Designing a minibinder against a Roseobacteraceae kinase

The binder covers a largely helical surface of a putative serine-protein kinase from Roseobacteraceae, where exposed leucines and phenylalanines lie among acidic side chains. It has 68 residues and meets this surface with two helices. All structures and changes in binding described here come from computer prediction, with no laboratory measurement.

Target sequence, possibly one domain of the protein: MADTPAPTFAFEQTLDGTQEAVRGALAFFLNRLAPLNLSDDARDTIELVVAETLNNIVEHAFCDHPQPGFIWIRCHYRSGDLHLRITDFGNAMPDRALPQPKKFDAASPVSDLPEGGFGWNLIHELTGDVSYARSGPMNIINMRIPVGAH

Starting binder: MEEEKEEEEEEEEKEEEEEERVKDFYGGLIRILYRKIKRILSSGKKLSPEDIRKIKIYLEAIAYVLKN

In silico complex, binder last:
Amino acid sequence: MADTPAPTFAFEQTLDGTQEAVRGALAFFLNRLAPLNLSDDARDTIELVVAETLNNIVEHAFCDHPQPGFIWIRCHYRSGDLHLRITDFGNAMPDRALPQPKKFDAASPVSDLPEGGFGWNLIHELTGDVSYARSGPMNIINMRIPVGAH
Amino acid sequence: MEEEKEEEEEEEEKEEEEEERVKDFYGGLIRILYRKIKRILSSGKKLSPEDIRKIKIYLEAIAYVLKN
Repeated sequence: MADTPAPTFAFEQTLDGTQEAVRGALAFFLNRLAPLNLSDDARDTIELVVAETLNNIVEHAFCDHPQPGFIWIRCHYRSGDLHLRITDFGNAMPDRALPQPKKFDAASPVSDLPEGGFGWNLIHELTGDVSYARSGPMNIINMRIPVGAH
Repeated sequence: MEEEKEEEEEEEEKEEEEEERVKDFYGGLIRILYRKIKRILSSGKKLSPEDIRKIKIYLEAIAYVLKN
């Protein structure tokens, strides 16, 4: 008890891998965060990141499937950070990796990004950490969204 | 009116409602991106290179949503 890590808030959610389901699931997800009393800017960040991540999964993981699969979200809040794990059993990401973020400070123009690369640039900009793994038939995206950092 | 025409009109009405919900959803995302830009511009501080970078990312995201 005394040494237990203190996740102050956690929940799980599932949705069908369809664009219609993403809209409903996003509204439900944001409503479940209400007890955290997050700022408007934090809620805006979460809405963008989660919407774009789920849309990407729907567009790419299930694009050639006879029926869309399910997407699972596990969420917990800890120490000013929202931690998300989003899993699906669809197609692996191209190259089994997330697209690399654009960097103004480091590199010259990255002109060859796929059109979907702008969505991941936004996700990388708004998260503290984001990672992808393929584990057997399962895609796993982990992300940390700083929502209390000021 | 014939039953087939009523069913066709009902389907068209439902398709129009779904299209409206999709437009509302993407409109919402664009408004969020606009708010993030506005917050940077309204800070009262001179725009840093980092602020300019963020604004570019948000504008590119708006353009992407508007294109699709």

Each round alters the current lead, the best design so far, and is compared with it. Substitutions are always in the binder.

Q: What does Tyr58Arg do in the second helix?

A: It is predicted to destabilize the complex severely. Tyr58 rests against the target's Leu122 and Leu126, whereas the arginine variant cannot be placed reliably. A charged group is probably a poor replacement for a ring beside these leucines. The starting design remains the current lead.

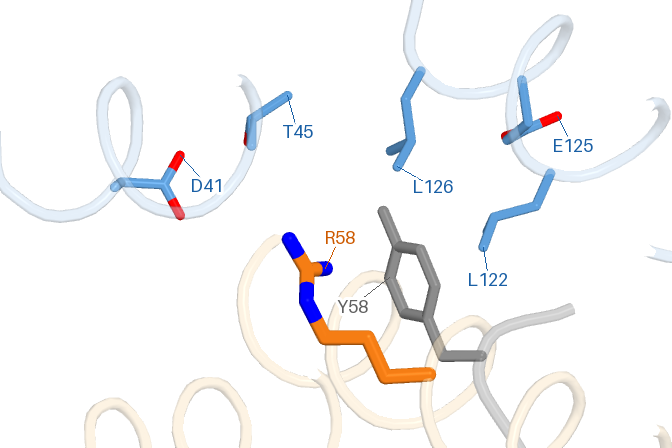
Tyr58Arg near target Leu122, Glu125 and Leu126, with the old side chain gray, the new one orange and target residues blue, as in all close-ups. Only one of the repeated predictions is pictured each time, with dashes for its possible hydrogen bonds; the text counts only contacts that most of the models share.

Q: What happens with Arg21Ala+Ile57Leu, one substitution in each helix?

A: The pair is predicted to stabilize the complex and enters the current lead. Arg21 sits near the target's Arg23, so the small, neutral alanine may relieve repulsion. Ile57 touches target Leu122 and Glu125, while Leu57 here keeps only Glu125. Neither substitution can take the credit alone.

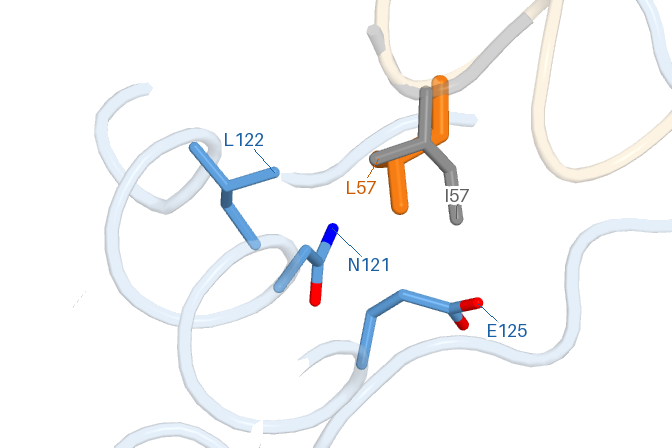
Ile57Leu beside target Asn121, Leu122 and Glu125.

Q: How does Asp24Glu fare in the first helix?

A: Predicted stability is about the same. Neither acid makes a lasting contact with the target, so the extra length has little to act on. Asp24 stays.

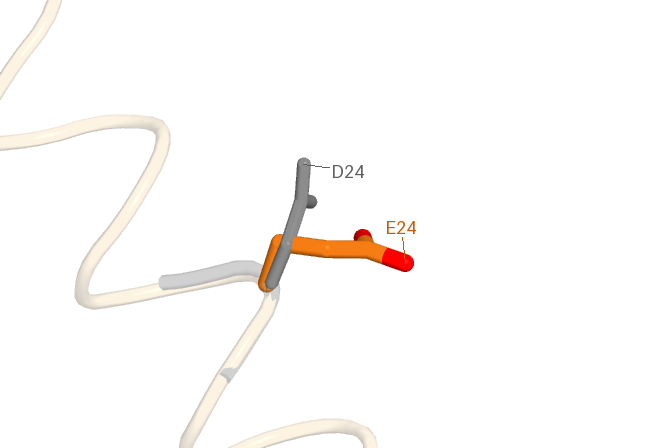
Asp24Glu, with no target residue near enough to draw.

Q: What about Leu29Ile+Arg35Phe, both in the first helix?

A: A large destabilization is predicted, and the pair is dropped. Leu29 lies against target Leu48 and Ala51, and Arg35 forms a salt bridge with target Asp44. The variant has no dependable binding position. Phenylalanine cannot form that bridge, and isoleucine branches closer to the backbone, so either could be responsible.

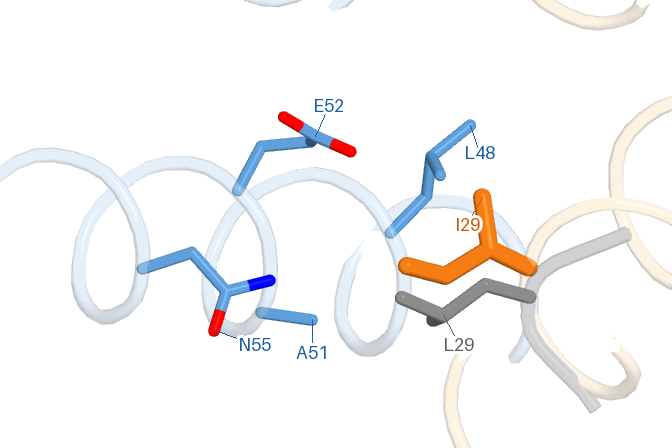
Leu29Ile near target Leu48, Ala51, Glu52 and Asn55.

Q: What follows from Lys36Arg in the first helix?

A: It is predicted to destabilize the complex. Lys36 forms a salt bridge with target Asp41, hydrogen bonds to Thr45, and lies along Asp44, Thr45, Leu48 and Leu126. Arginine keeps the polar links and adds a hydrogen bond to the Asp41 backbone, but loses the close packing. The site seems to favor lysine's slimmer shape, and Lys36 stays.

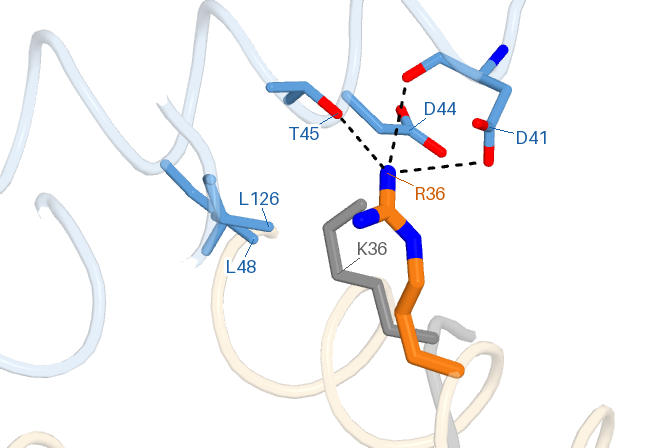
Lys36Arg among target Asp41, Asp44, Thr45, Leu48 and Leu126.

Q: And Arg39Lys, one helical turn along?

A: The prediction is essentially unchanged. Arg39 bridges to target Asp41 and Asp44, while lysine reaches only Asp41. A positive charge here may matter more than its exact partners. The current lead keeps arginine.

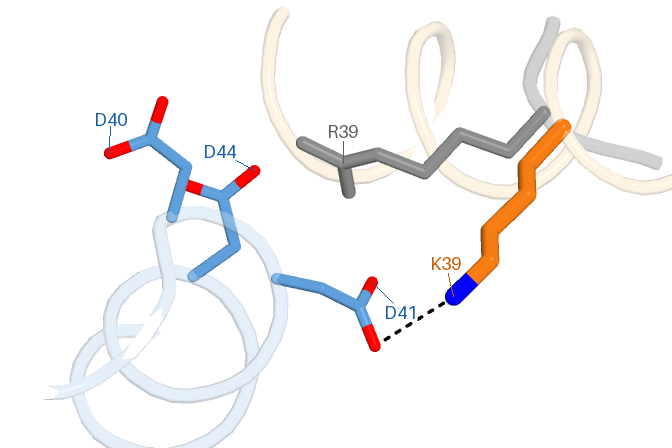
Arg39Lys near target Asp40, Asp41 and Asp44.

Q: How does Glu18Asp+Leu57Ile compare?

A: The complex is predicted to be strongly destabilized, so neither is kept. Glu18, in the first helix, forms a salt bridge with target Arg23 despite the nearby Glu20, and the shorter aspartate holds no contact. Ile57 regains target Leu122, and binder Tyr64 gains Gly116 and Gly117. The lost bridge may contribute, but these contacts do not explain so large a drop.

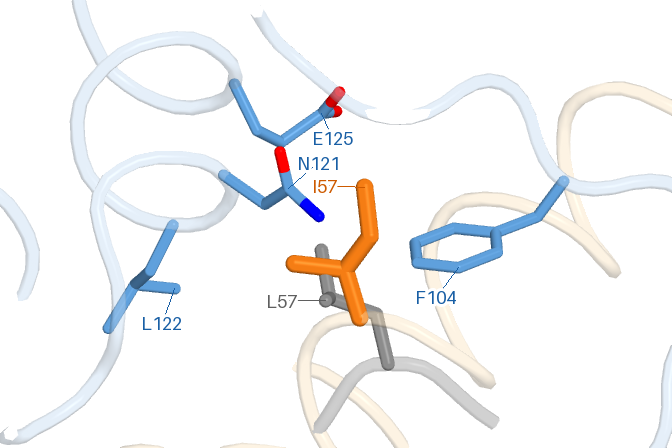
Leu57Ile beside target Phe104, Asn121, Leu122 and Glu125.

Q: What comes of Ala21Val+Tyr26Glu in the first helix?

A: This pair is predicted to destabilize the complex greatly and is discarded. Ala21 only grazes target Arg23, and Tyr26 grazes Gln19 and Asn55. The variant's placement is too uncertain to read contacts from. Valine's lower helix preference or a new acid facing an acidic target might be to blame.

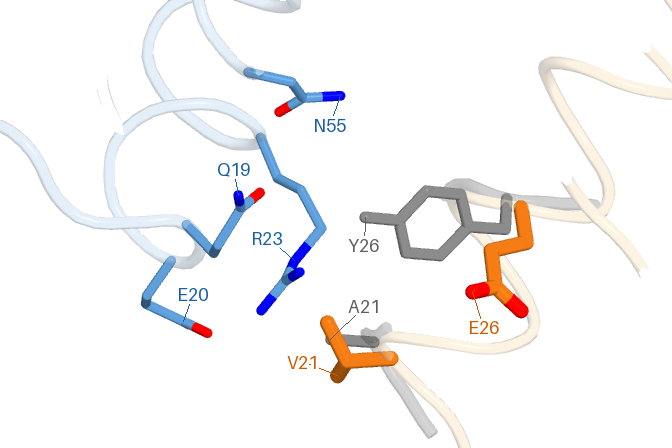
Ala21Val+Tyr26Glu near target Gln19, Glu20, Arg23 and Asn55.

Q: What is the effect of Glu18Arg+Val22Leu, also in the first helix?

A: Little change in stability is predicted. Position 18 trades its bridge to target Arg23 for a backbone hydrogen bond with Glu20, and position 22 goes from brushing Arg23 to resting on Gln19. Binder Asp24 now bridges to Arg23, but binder Phe25 leaves Arg23 and Leu26. Gains and losses appear to cancel, and the current lead stands.

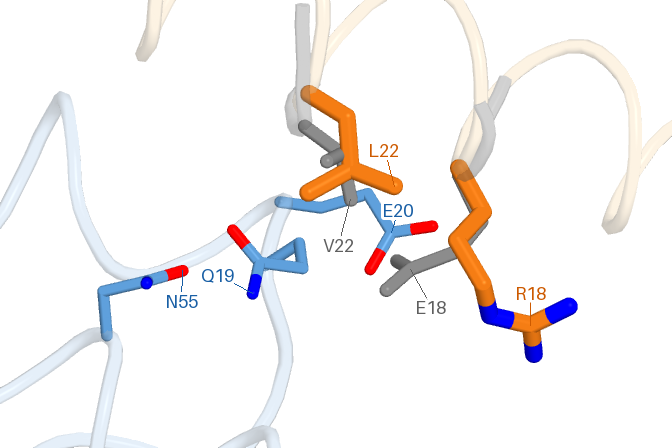
Glu18Arg+Val22Leu near target Gln19, Glu20 and Asn55, with the old binder overlaid on the new pose.

Q: What does Glu60Asp do in the second helix?

A: It leaves predicted stability much as it was and is not adopted. Glu60 lies against the target's nonpolar Val110, Leu113 and Phe118, while aspartate reaches only Phe118. Losing those contacts costs little, perhaps because neither acid suits the patch.

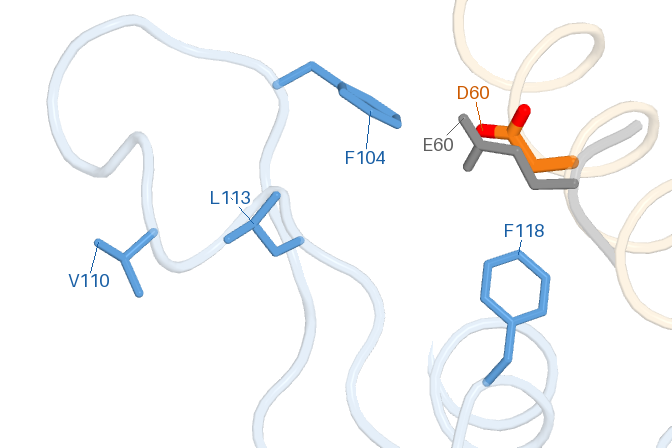
Glu60Asp beside target Phe104, Val110, Leu113 and Phe118.

Q: And Glu60Leu at the same position?

A: Leucine is predicted to stabilize the complex and joins the current lead. It touches target Leu113 and Phe118, giving up Val110. The likely benefit is chemical: a hydrocarbon side chain covers this oily patch without pulling a charge out of water.

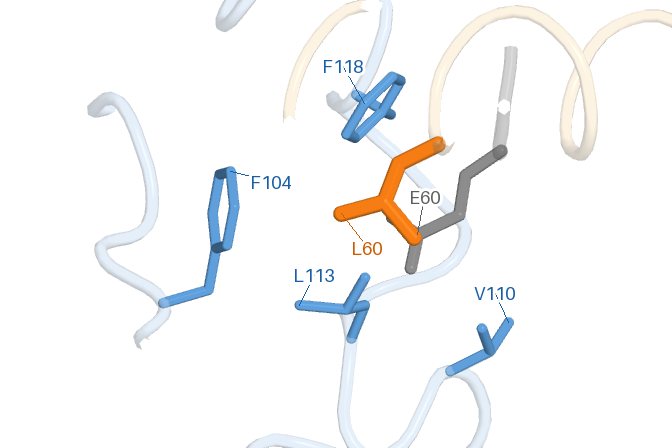
Glu60Leu beside target Phe104, Val110, Leu113 and Phe118.

Q: How does Glu18Arg+Ala61Leu turn out?

A: Destabilization is predicted, and both are set aside. Arg18 loses the bridge to target Arg23 and only skims Glu20. In the second helix, Leu61 keeps alanine's contact with target Phe118 and adds Leu122, but binder Leu33 and Leu57 lose Leu122, and Leu29 loses Leu48. The larger residue may push its neighbors away, though it is not tested alone.

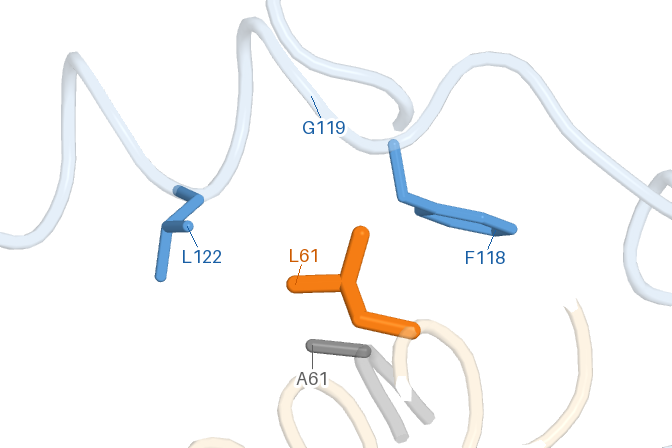
Ala61Leu near target Phe118, Gly119 and Leu122.

Q: What about Phe25Leu+Lys36Tyr in the first helix?

A: The prediction is a sharp destabilization, with no trustworthy arrangement of the complex. The pair removes the ring that covers target Arg23 and Leu26 and the charge that pairs with Asp41. Either loss could matter, and the current lead is unchanged.

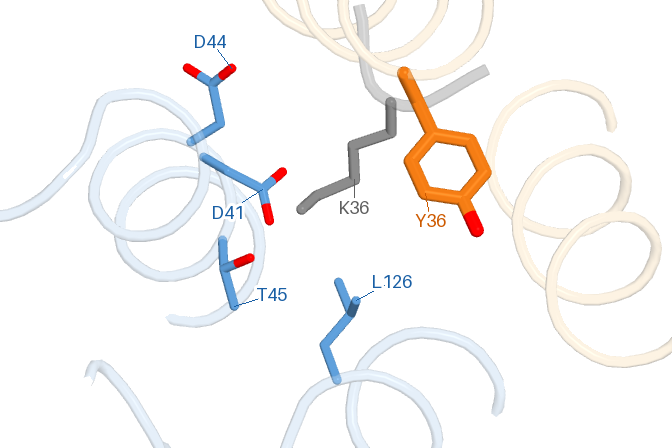
Lys36Tyr near target Asp41, Asp44, Thr45 and Leu126, with the variant overlaid on the earlier design's pose.

Q: What happens with Leu57His?

A: Histidine is predicted to destabilize the complex. In the current lead, Leu57 now nestles among target Phe104, Phe118, Leu122 and Glu125. Histidine swaps Phe118 for Asn121, and binder Leu33 loses Leu122. A flat, polar ring probably fits this mostly nonpolar site less well, so leucine stays.

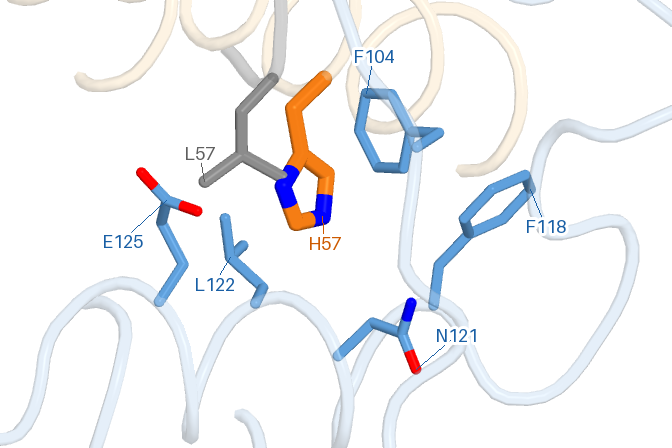
Leu57His among target Phe104, Phe118, Asn121, Leu122 and Glu125.

Q: What does Lys36Tyr do on its own?

A: It is predicted to destabilize the complex heavily and is rejected. Tyrosine hydrogen bonds to target Thr45 and touches Asp44, Leu48 and Leu126, but has no salt bridge to Asp41. Together with the arginine result, this suggests a need for both positive charge and a slender shape. This substitution could by itself account for the outcome of Phe25Leu+Lys36Tyr.

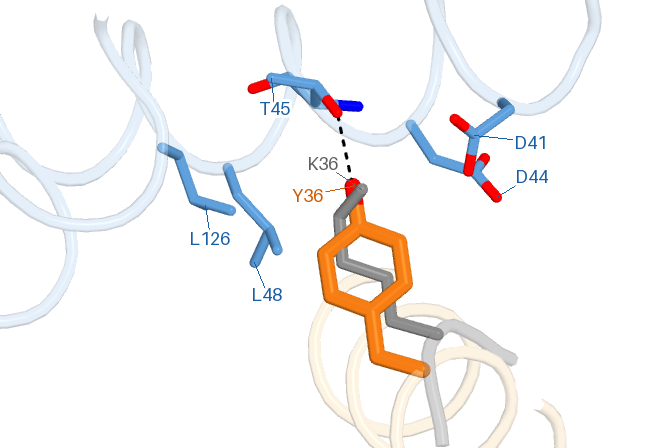
Lys36Tyr among target Asp41, Asp44, Thr45, Leu48 and Leu126.

Q: How does Leu33Ile+Arg39Glu fare in the first helix?

A: A less stable complex is predicted, so neither carries forward. Ile33 keeps leucine's contact with target Leu48 but loses Leu122. Glu39 replaces the bridges to target Asp41 and Asp44 with a negative charge beside Asp41. Repulsion is a plausible cause, although the lost packing may share the blame.

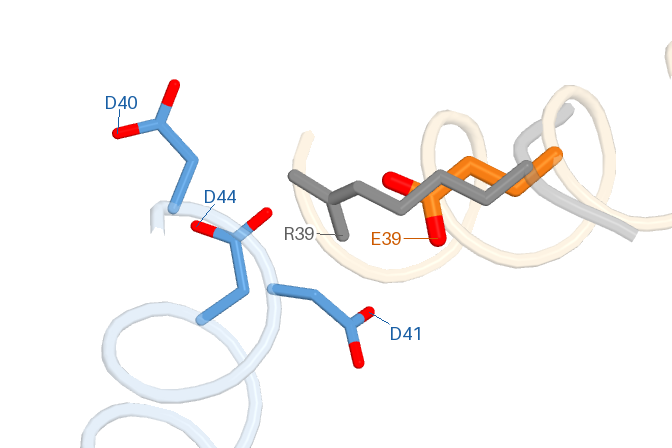
Arg39Glu near target Asp40, Asp41 and Asp44.

Q: What is the result of Leu57Thr?

A: Threonine is predicted to destabilize the complex. It reaches only target Glu125, leaving Phe104, Phe118 and Leu122. It seems too short and polar for this site, and Leu57 remains.

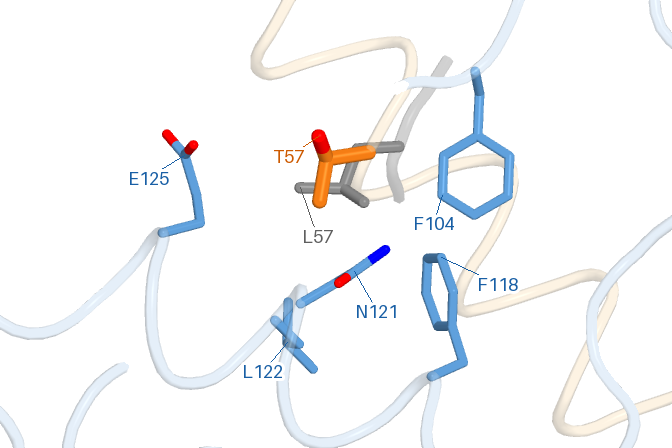
Leu57Thr among target Phe104, Phe118, Asn121, Leu122 and Glu125.

Q: What does Val65Tyr do near the end of the second helix?

A: It is predicted to stabilize the complex and becomes part of the current lead. Valine has no persistent target contact, whereas tyrosine lies against target Glu52 and hydrogen bonds to it. Nearby contacts shift, with binder Ala61 moving from Phe118 to Leu122 and Ala63 meeting Val110. Tyrosine's reach and hydroxyl group probably supply a new anchor.

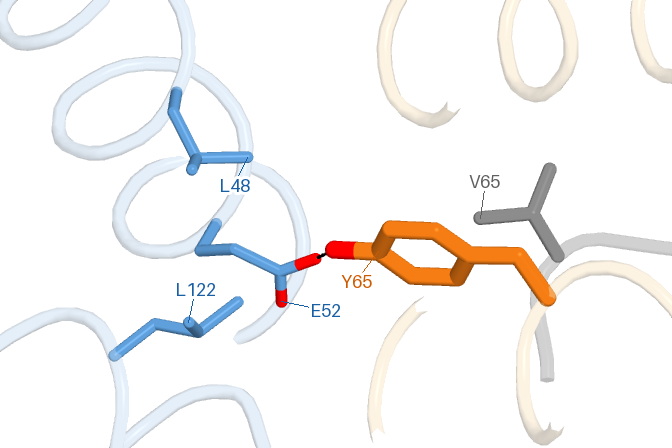
Val65Tyr near target Leu48, Glu52 and Leu122.

Q: What does Val22Leu do on its own?

A: Predicted stability hardly moves. Leucine rests on target Gln19, where valine only brushes Arg23, and binder Ala63 loses Val110. The new contact at this edge seems to bring no net benefit, so Val22 stays.

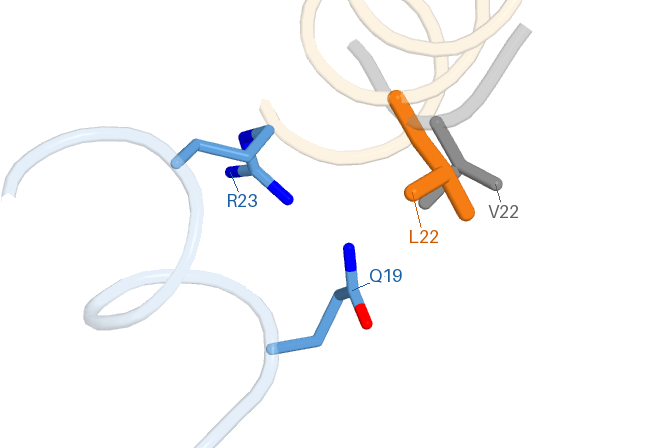
Val22Leu near target Gln19 and Arg23.

The best design overall carries Arg21Ala+Ile57Leu+Glu60Leu+Val65Tyr. Its complex is predicted to be far more stable than the starting one, and its interface is modelled with confidence.

Final binder: MEEEKEEEEEEEEKEEEEEEAVKDFYGGLIRILYRKIKRILSSGKKLSPEDIRKIKLYLLAIAYYLKN

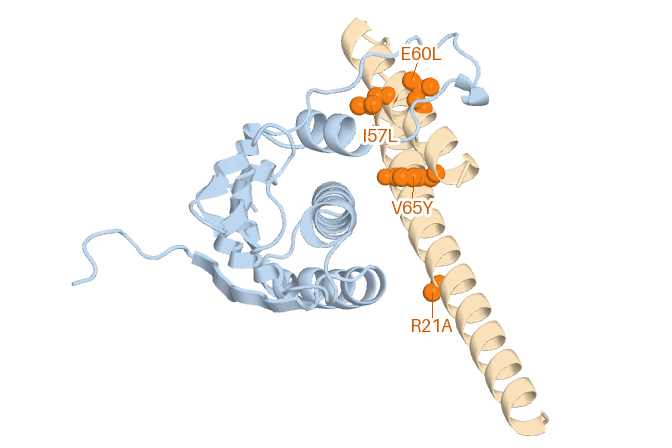
The whole final complex, with the target pale blue, the binder pale orange and side chains that differ from the start as orange spheres.

On the first helix, the predictions favor positive charges facing the target's Asp41 and Asp44. Binder position 36 prefers lysine, position 39 accepts arginine or lysine, and Arg35 adds a bridge. Binder Phe25 covers target Arg23 and Leu26, while Leu29, Ile32 and Leu33 gather around target Leu48, although none of these nonpolar residues, nor Arg35, is tested singly.

On the second helix, the predictions favor leucines at 57 and 60 against the target's Phe104 and Phe118, Tyr58 against Leu122, and Tyr65 reaching Glu52. They argue against arginine or tyrosine at 36, histidine or threonine at 57, and charge at 58 or 60. Paired substitutions give more tentative warnings against an acid at 39, bulk at 61, and a positive charge at 21 beside the target's Arg23.